Side-chain changes in an antibody Fv against excinuclease ABC subunit C

The target, from excinuclease ABC subunit C of Candidatus Giovannonibacteria: MYFVYVLQSQKDGIIHIGSTGNVEKRLLAHNAGKVSYTKHKKPWQLIYREEVRDKHRAFSLERFYKTPQGQSILKKKIESKSQA

The starting antibody Fv: VH: QVQLQQSDAELVKPGASVKISCKASGYTFIDHDIHWAKQKPEQGLEWIGYIDPDTGYTKYNEKFKGKATLTADKSSSTAYMQLNSLTSEDSAVYFCKRDGPKHWGQGTTLTVSS VL: DIQMTQSPASLSVSVGETVTITCRASENINNFLAWYQQKQGKSPQLLVYAASYLEDGVPSRFSGSGSGTQYSLKINSLQSEDFGSYYCQHSSIFPLTFGGGTRLEIK

Modelled complex:
Amino acid sequence: MYFVYVLQSQKDGIIHIGSTGNVEKRLLAHNAGKVSYTKHKKPWQLIYREEVRDKHRAFSLERFYKTPQGQSILKKKIESKSQA
Amino acid sequence: QVQLQQSDAELVKPGASVKISCKASGYTFIDHDIHWAKQKPEQGLEWIGYIDPDTGYTKYNEKFKGKATLTADKSSSTAYMQLNSLTSEDSAVYFCKRDGPKHWGQGTTLTVSS
Amino acid sequence: DIQMTQSPASLSVSVGETVTITCRASENINNFLAWYQQKQGKSPQLLVYAASYLEDGVPSRFSGSGSGTQYSLKINSLQSEDFGSYYCQHSSIFPLTFGGGTRLEIK
């Protein structure tokens, strides 16, 4: 029911990793400039999403993906799902 | 200030190989993929592929598999493209580019001449 | 693969005129499209990203529009420094592909 998602800035290519119960709504909020953390890098492209069972697991996985080891694993997952 | 500095123009004979470099500065090299493109005057721009400099993962346009090999050196913040078995069809300007739309290298002109 | 059909291939126009360059994608690219200007002997320079976002420092006479499979770059009140080549590129799926280009010549 929860997701970890990865956005890529269409402005400069930088990656944003987050977690949410509704990826479509969250992406719209980022692209509407309603998230101060990401508003200066909009618009954002959803390049990856991963379903997780609950909110706590989604948050823990998000934190892991933000570590160097997690980044390496995440990049492999993104490539295996093959989105531009 | 993000900058991608490419190696100098090359004049080479058919059948040879060449290795074009792209030295990155002004950002954390392993955080962004490096893309490569070919430009011939009459054929416009073609995407060759990219490399993730953190993991070494590459993805190629099928047209360039076997022709191009992408590598990266984390310690020197430099990406490389090797082109093999050169023919006159490989004569072009080659660009490196950071992921996202903005940051391009200055281009490297390759002339394959007998 | 997504094919980008860019038109016209070339234009000869006078300073002060308005120019529209178009790119058609063979399938929906969801606004993941950039417009570049290229001067002879130089690298491409970003004008517009994500179909309609103007890059910082690009004059407001440039604008991008479109959605789905059809996209346009418009140059209002053309200036002499606007001559050169123009390209679109999609970033929707691999392989990334470019339009064939438009050579803009000033009369």
């Amino acid at each position: 029911m929860y997701f970890v998602y990865v956005l890529q800035s269409q402005k400069d290519g930088i990656i944003h990793i987050g977690s949410t119960g509704n990826v479509e709504k969250r992406l719209l909020a980022h692209n509407a400039g309603k998230v101060s953390y990401t508003k200066h890098k909009k618009p954002w492209q959803l390049i990856y999403r991963e379903e997780v069972r609950d909110k706590h697991r989604a948050f823990s996985l998000e934190r892991f993906y933000k570590t160097p080891q997690g980044q390496s694993i995440l990049k492999k997952k993104i490539e295996s799902k093959s989105q531009a | 200030q993000v900058q991608l500095q490419q190696s100098d123009a090359e004049l080479v004979k058919p059948g040879a190989s060449v290795k074009i470099s792209c030295k990155a500065s002004g950002y954390t090299f392993i955080d962004h993929d490096i893309h490569w493109a070919k430009q011939k005057p009459e054929q416009g721009l073609e995407w060759i592929g990219y490399i993730d400099p953190d993991t070494g993962y590459t993805k190629y346009n099928e047209k360039f598999k076997g022709k191009a090999t992408l590598t990266a050196d984390k310690s020197s913040s430099t990406a490389y493209m090797q082109l093999n078995s050169l023919t006159s069809e490989d004569s072009a300007v080659y660009f490196c580019k950071r992921d996202g739309p903005k940051h391009w290298g200055q281009g490297t002109t390759l002339t394959v001449s007998s | 693969d997504i094919q980008m059909t860019q038109s016209p291939a070339s234009l000869s126009v006078s300073v002060g005129e308005t120019v529209t360059i178009t790119c058609r994608a063979s399938e929906n690219i969801n606004n993941f499209l950039a417009w570049y200007q290229q001067k002879q002997g130089k690298s491409p320079q970003l004008l517009v990203y994500a179909a309609s976002y103007l890059e910082d420092g690009v004059p407001s006479r440039f604008s991008g529009s479109g959605s789905g499979t059809q996209y346009s770059l418009k140059i209002n009140s053309l200036q002499s420094e606007d001559f050169g080549s123009y390209y679109c590129q999609h970033s929707s799926i691999f392989p990334l592909t470019f339009g064939g280009g438009t050579r803009l010549e000033i009369k």

The site spans a loop and its flanking strands (Gln8 to Ile14), a second stretch from Lys42 to Gln45, and a helical face from Gln71 to Gln83. At the start, VH His32 rests on target Ile14, VH Pro101 on Lys11 and VH Tyr57 on Glu79. VL Phe32 meets Gln10 and Gln45, while VL Tyr49, Ala50 and Tyr53 gather around Pro43. Antibody residues are marked VH or VL and numbered sequentially along each chain; unmarked residues belong to the target. All structures, and all gains, losses and ties, are computed rather than measured.

The first mutant changes VH threonine 55 to asparagine and VH proline 101 to lysine. The threonine grazes Ser72, and the proline, in CDR-H3, lies against Lys11. Predicted affinity falls sharply relative to the starting design, which remains the running best. No reliable binding arrangement emerges. A new lysine beside Lys11 could be repelled, and losing proline could loosen the loop, but the two mutations cannot be judged separately.

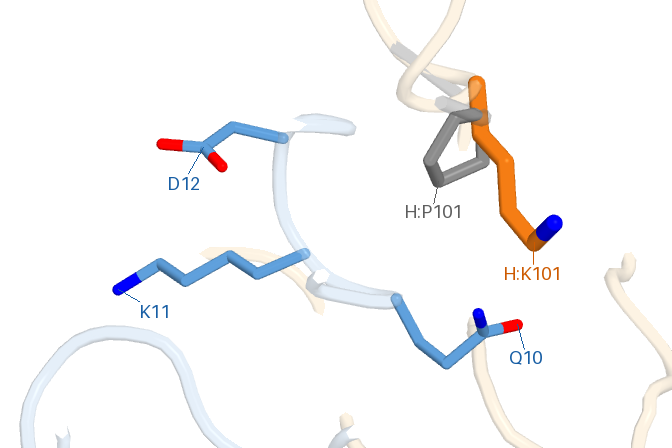
VH proline 101 to lysine near target Gln10, Lys11 and Asp12, with the mutant laid onto the earlier design's pose (old side chain gray, new one orange, target blue). Each close-up shows one of several predicted models, with close polar atoms joined by dashes; the text goes by what most predictions agree on, which may be fewer bonds.

The next mutant combines VH aspartate 99 to asparagine with VL phenylalanine 32 to arginine. The aspartate sits at the margin of Gln8, Asp12 and Gly13, and the phenylalanine packs against Gln10 and Gln45. Engagement with the target likely intensifies, and this becomes the running best. VH Asn99 packs on Gly13 and hydrogen-bonds to its backbone, while VL Arg32 does both with Gln45. Removing a negative charge near Asp12 may help, as may offering Gln45 a polar partner; neither is tested alone.

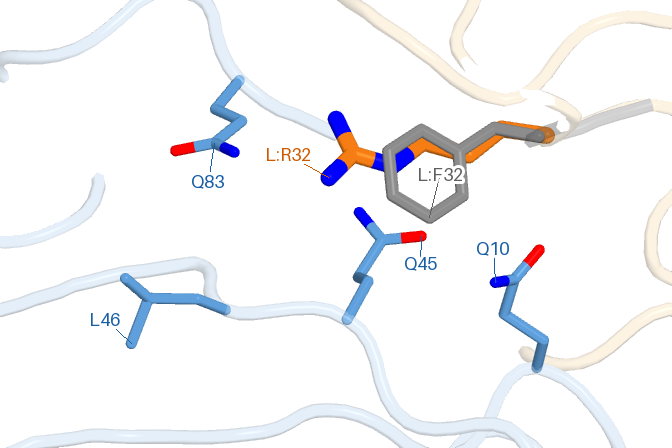
VL phenylalanine 32 to arginine, with target Gln10, Gln45, Leu46 and Gln83.

In CDR-H2, VH aspartate 54, which only brushes Gln71, is changed to leucine. Following this mutation, the complex is predicted to be more stable, and the leucine is carried forward. It packs against Pro68 and Gln71. Elsewhere, VH Tyr50 settles against Lys75, and the backbone of VL Asn30 hydrogen-bonds to Gln45. A proline ring and the carbon portion of a glutamine plausibly suit a nonpolar neighbour better than a carboxylate, which is costly to strip of water.

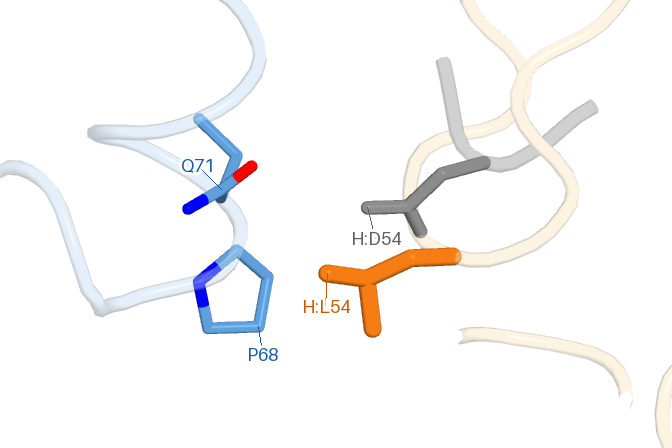
VH aspartate 54 to leucine, with target Pro68 and Gln71.

VH asparagine 99, hydrogen-bonded to the Gly13 backbone, is next changed to histidine. Modelled affinity decreases relative to the running best, so asparagine stays. The histidine still packs on Gly13 but makes its hydrogen bond to Gln8 instead, and VL Asp56 gains a salt bridge with Lys11. These apparently do not make up for the lost backbone bond, which the compact amide may be better shaped to form.

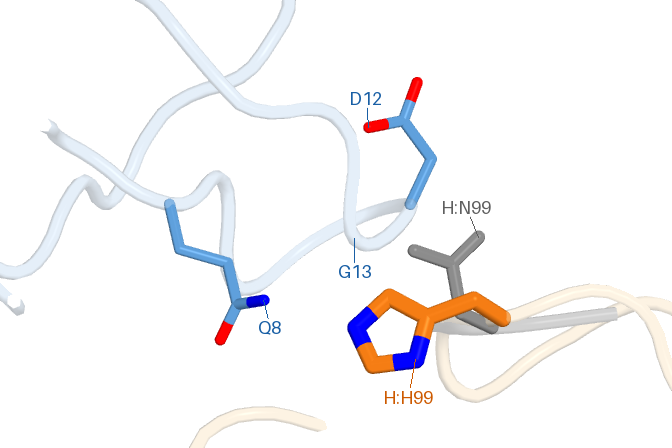
VH asparagine 99 to histidine, with target Gln8, Asp12 and Gly13.

Another mutant takes VH leucine 54, lying against Pro68 and Gln71, to phenylalanine. Its engagement with the target likely remains steady, and leucine is retained. The ring covers the same residues. Since both side chains outperform aspartate, the position seems to reward nonpolar surface without demanding a particular shape.

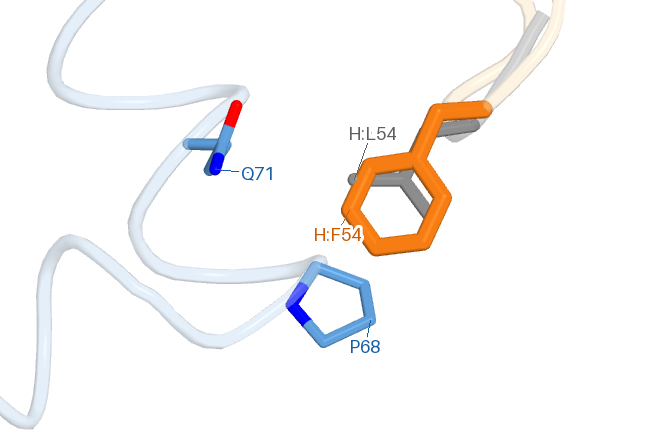
VH leucine 54 to phenylalanine, with target Pro68 and Gln71.

In CDR-L3, VL serine 91 to threonine alters a residue in only glancing contact with Ala84. The computed complex is about equally stable, and the running best is unchanged. Threonine is just as peripheral, so its extra methyl group probably has little to press against. Elsewhere, the VH Tyr50 contact with Lys75 and the hydrogen bonds from VH Tyr57 to Glu79 and VL Asn30 to Gln45 disappear at no evident cost.

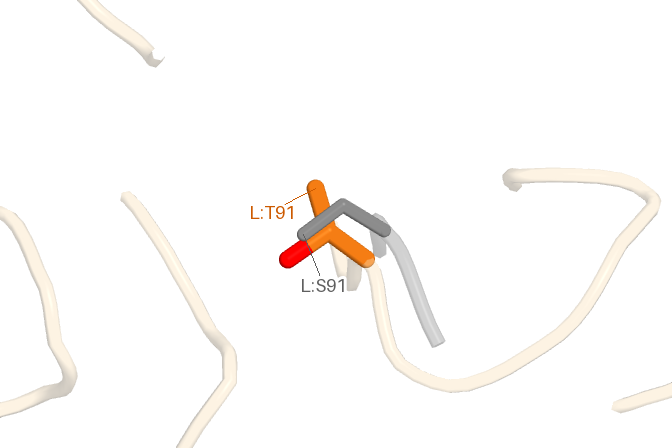
VL serine 91 to threonine, with no target residue close enough to be drawn.

VL tyrosine 49, a framework residue packed against Gln10 and Lys11, is changed to glycine. Predicted affinity drops far below that of the running best, and the tyrosine is kept. The mutant cannot be placed on the target with confidence. Glycine removes the whole side chain, presumably taking away a platform for the target loop and perhaps support for the neighbouring antibody loops.

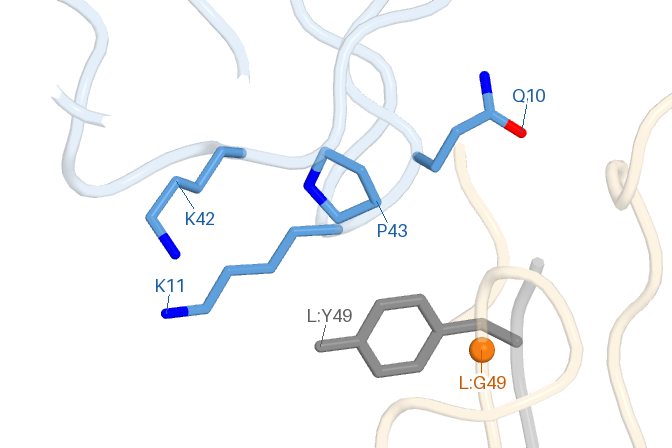
VL tyrosine 49 to glycine, with target Gln10, Lys11, Lys42 and Pro43.

Back in CDR-H3, VH glycine 100 to asparagine adds a side chain where the antibody skims Asp12 and Gly13. Engagement likely fades severely, and the mutation is discarded. No dependable model of the complex results, so the cause is uncertain. There may be no room for a side chain, or the loop may need a backbone conformation that glycine adopts most easily. Sparse contact does not mean that a position is free to vary.

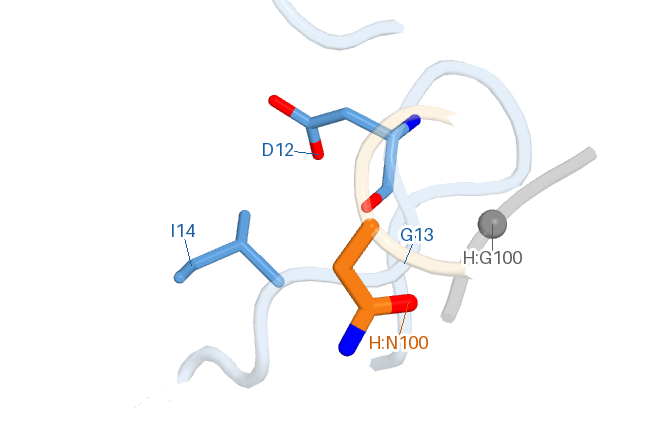
VH glycine 100 to asparagine, with target Asp12, Gly13 and Ile14.

VH tyrosine 57 lies along Lys75, Lys76 and Glu79 and hydrogen-bonds to the glutamate. With its mutation to tryptophan, the complex is expected to be about as stable as before, so tyrosine remains. Tryptophan keeps the packing but not the hydrogen bond. VH Asp31 gains contact with Ile14, while VH Leu54 leaves Pro68 and VL Asn30 loses its bond to Gln45. An aromatic face against these long helical side chains may matter more than the hydroxyl.

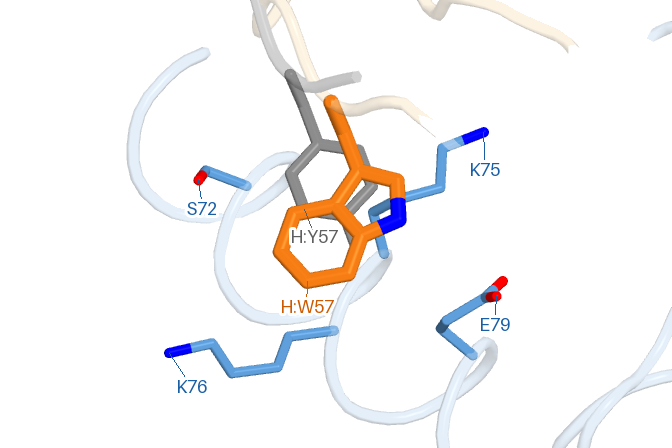
VH tyrosine 57 to tryptophan, with target Ser72, Lys75, Lys76 and Glu79.

The following mutant changes VL tyrosine 49, the neighbour of Gln10 and Lys11, to tryptophan. Modelled affinity is greatly reduced, and the running best stands. As with glycine, no convincing bound arrangement is found. Because both a smaller and a larger residue fare badly, the likely requirement is a close fit, with tyrosine filling a space that cannot take the broader indole ring.

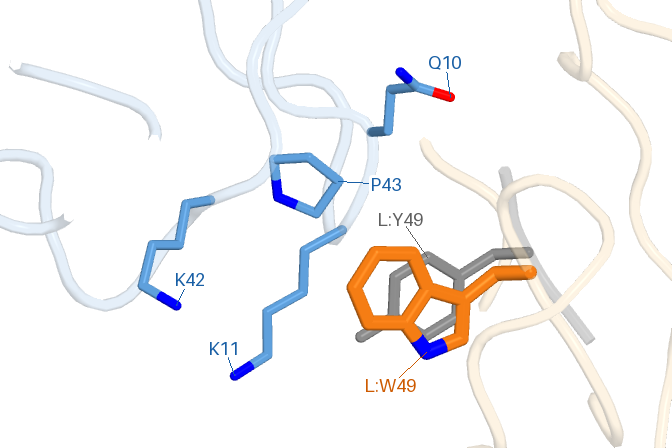
VL tyrosine 49 to tryptophan, with target Gln10, Lys11, Lys42 and Pro43.

In CDR-H1, VH histidine 32 to phenylalanine replaces a ring that packs on Asp12 and Ile14 and hydrogen-bonds to the Asp12 backbone. Engagement likely strengthens, making this the running best. Phenylalanine gives up the hydrogen bond and lies over Gly13 and Ile14, a nonpolar patch that probably favors the more hydrophobic ring. Contacts along the helix also shift: VH Tyr50 lets go of Lys75 and Glu79, VH Leu54 leaves Pro68, and VH Asp33 and Asp52 come close to the similarly charged Glu79.

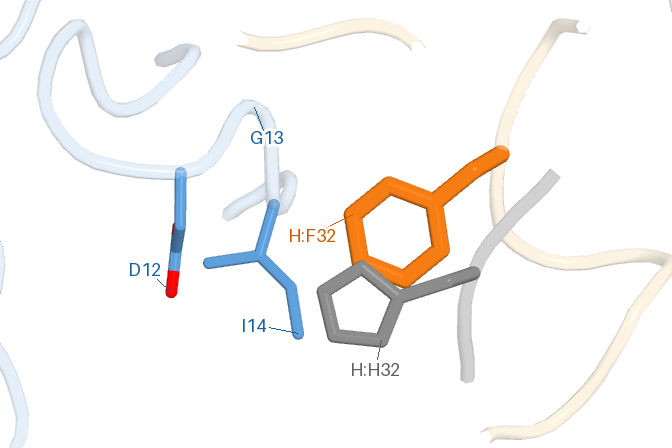
VH histidine 32 to phenylalanine, with target Asp12, Gly13 and Ile14.

A double mutant in CDR-L3 changes VL serine 92 to aspartate and VL proline 95 to isoleucine. The serine shares a backbone hydrogen bond with Ala84, and the proline has no lasting contact. The predicted stability of the complex is essentially unchanged, and the pair is not adopted. Neither new residue holds on to the target. VL Phe94 moves from Gln83 and Ala84 to Ile78, VL Ile93 reaches Ile47, and VH Pro101 meets Gln10, so the mutant appears to trade contacts for others of similar worth.

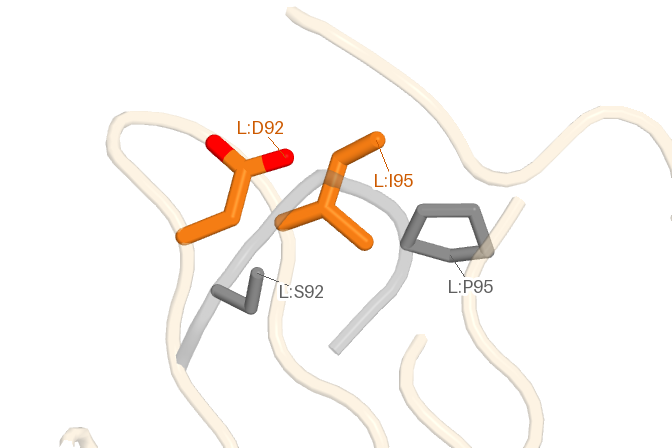
VL serine 92 to aspartate and VL proline 95 to isoleucine, with no target residue close enough to be drawn.

VL serine 92 to aspartate is then paired with VH aspartate 33 to serine. The VL serine has its backbone bond to Ala84, while the VH aspartate forms a salt bridge with Lys75 but also lies near Glu79. Predicted affinity rises, and both mutations enter the running best. Neither new side chain contacts the target steadily, but VH Leu54 gains packing on Gln71 and Ser72. Relief of repulsion from Glu79 may outweigh the lost salt bridge. The earlier tie involving VL Asp92 is consistent with this, though neither mutation is isolated.

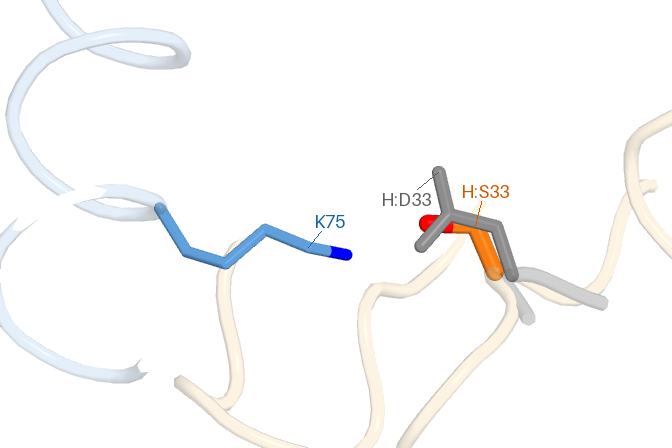
VH aspartate 33 to serine, with target Lys75.

The next pair is VH phenylalanine 32 to isoleucine and VL alanine 50 to glycine. The phenylalanine covers Gly13 and Ile14, and the alanine sits against Gln10 and Pro43. Engagement likely weakens, and neither change is kept. Isoleucine only grazes Ile14 and Lys75, and glycine retains little contact with Gln10 and Pro43. Despite a new hydrogen bond from the VH Asp31 backbone to Lys75, packing is thinner at both positions, and either could account for the loss.

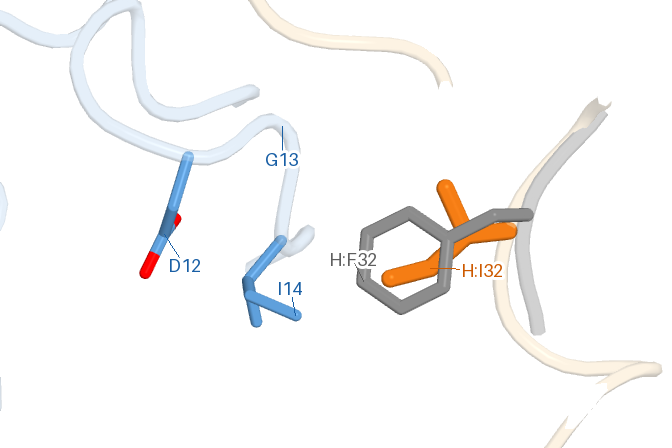
VH phenylalanine 32 to isoleucine, with target Asp12, Gly13 and Ile14.

VH phenylalanine 32 to valine is combined with VH tyrosine 50 to serine. The phenylalanine again starts on Gly13 and Ile14, and the tyrosine lightly touches Glu79. The modelled complex is less stable, leaving the running best in place. Valine scarcely reaches Gly13, Ile14 or Lys75, the serine makes no steady contact, and VL Tyr49 loses Gln10. New hydrogen bonds, from the VH Ile30 and Asp31 backbones to Lys75 and from VH Arg98 to the Asp12 backbone, do not appear to compensate. Both mutants with a branched residue at VH 32 suggest that a flat ring fits better, although each carries a second mutation.

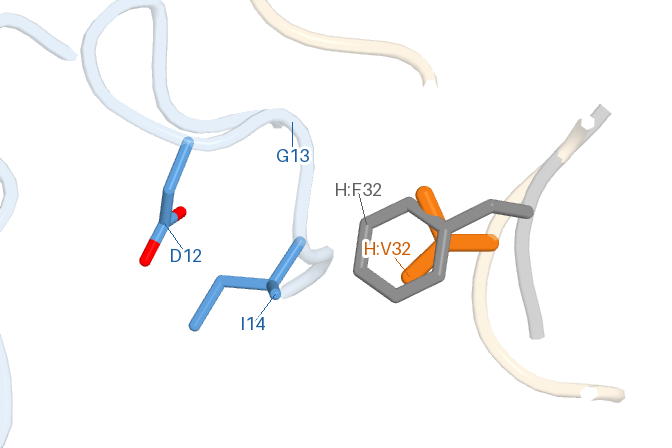
VH phenylalanine 32 to valine, with target Asp12, Gly13 and Ile14.

The best design overall carries VH Phe32, Ser33, Leu54 and Asn99 with VL Arg32 and Asp92. It is predicted to bind far better than the start, with a confidently modelled interface.

Its sequence: VH: QVQLQQSDAELVKPGASVKISCKASGYTFIDFSIHWAKQKPEQGLEWIGYIDPLTGYTKYNEKFKGKATLTADKSSSTAYMQLNSLTSEDSAVYFCKRNGPKHWGQGTTLTVSS VL: DIQMTQSPASLSVSVGETVTITCRASENINNRLAWYQQKQGKSPQLLVYAASYLEDGVPSRFSGSGSGTQYSLKINSLQSEDFGSYYCQHSDIFPLTFGGGTRLEIK

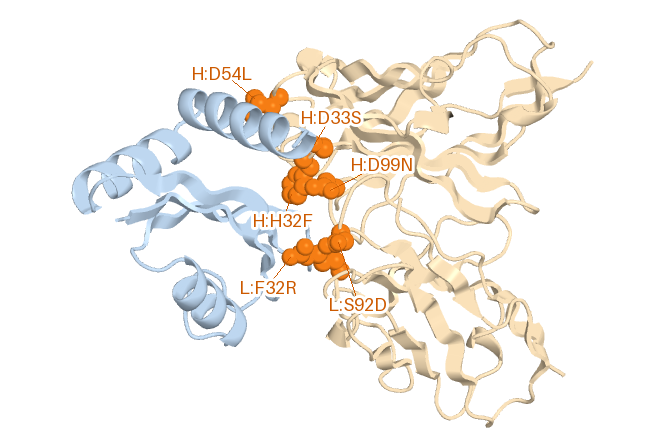
The whole final complex, with the target pale blue, the antibody pale orange and side chains that differ from the start as orange spheres.

Against this target, the predictions favor close packing around the Gln10 to Ile14 segment: a hydrophobic ring at VH 32 over Gly13 and Ile14, and tyrosine at VL 49 against Gln10, Lys11 and Pro43. CDR-H3 does best with a small neutral amide at VH 99, glycine at VH 100 and the original VH Pro101 beside Lys11. VL Ala50 and Tyr53 cover Pro43, VL Asp56 pairs with Lys11, and VL Arg32 suits Gln45.

Along the helix, the predictions favor leucine or phenylalanine at VH 54, near Gln71, and an aromatic residue at VH 57, against Glu79. Acidic residues call for care, since the preferred design sheds aspartates at VH 33, 54 and 99, yet keeps VH Asp52, which pairs with Lys75 despite lying near Glu79. The changes to avoid are shrinking or enlarging VL Tyr49, adding a side chain at VH 100, placing histidine at VH 99 and, less certainly, putting lysine at VH 101 or a branched aliphatic residue at VH 32.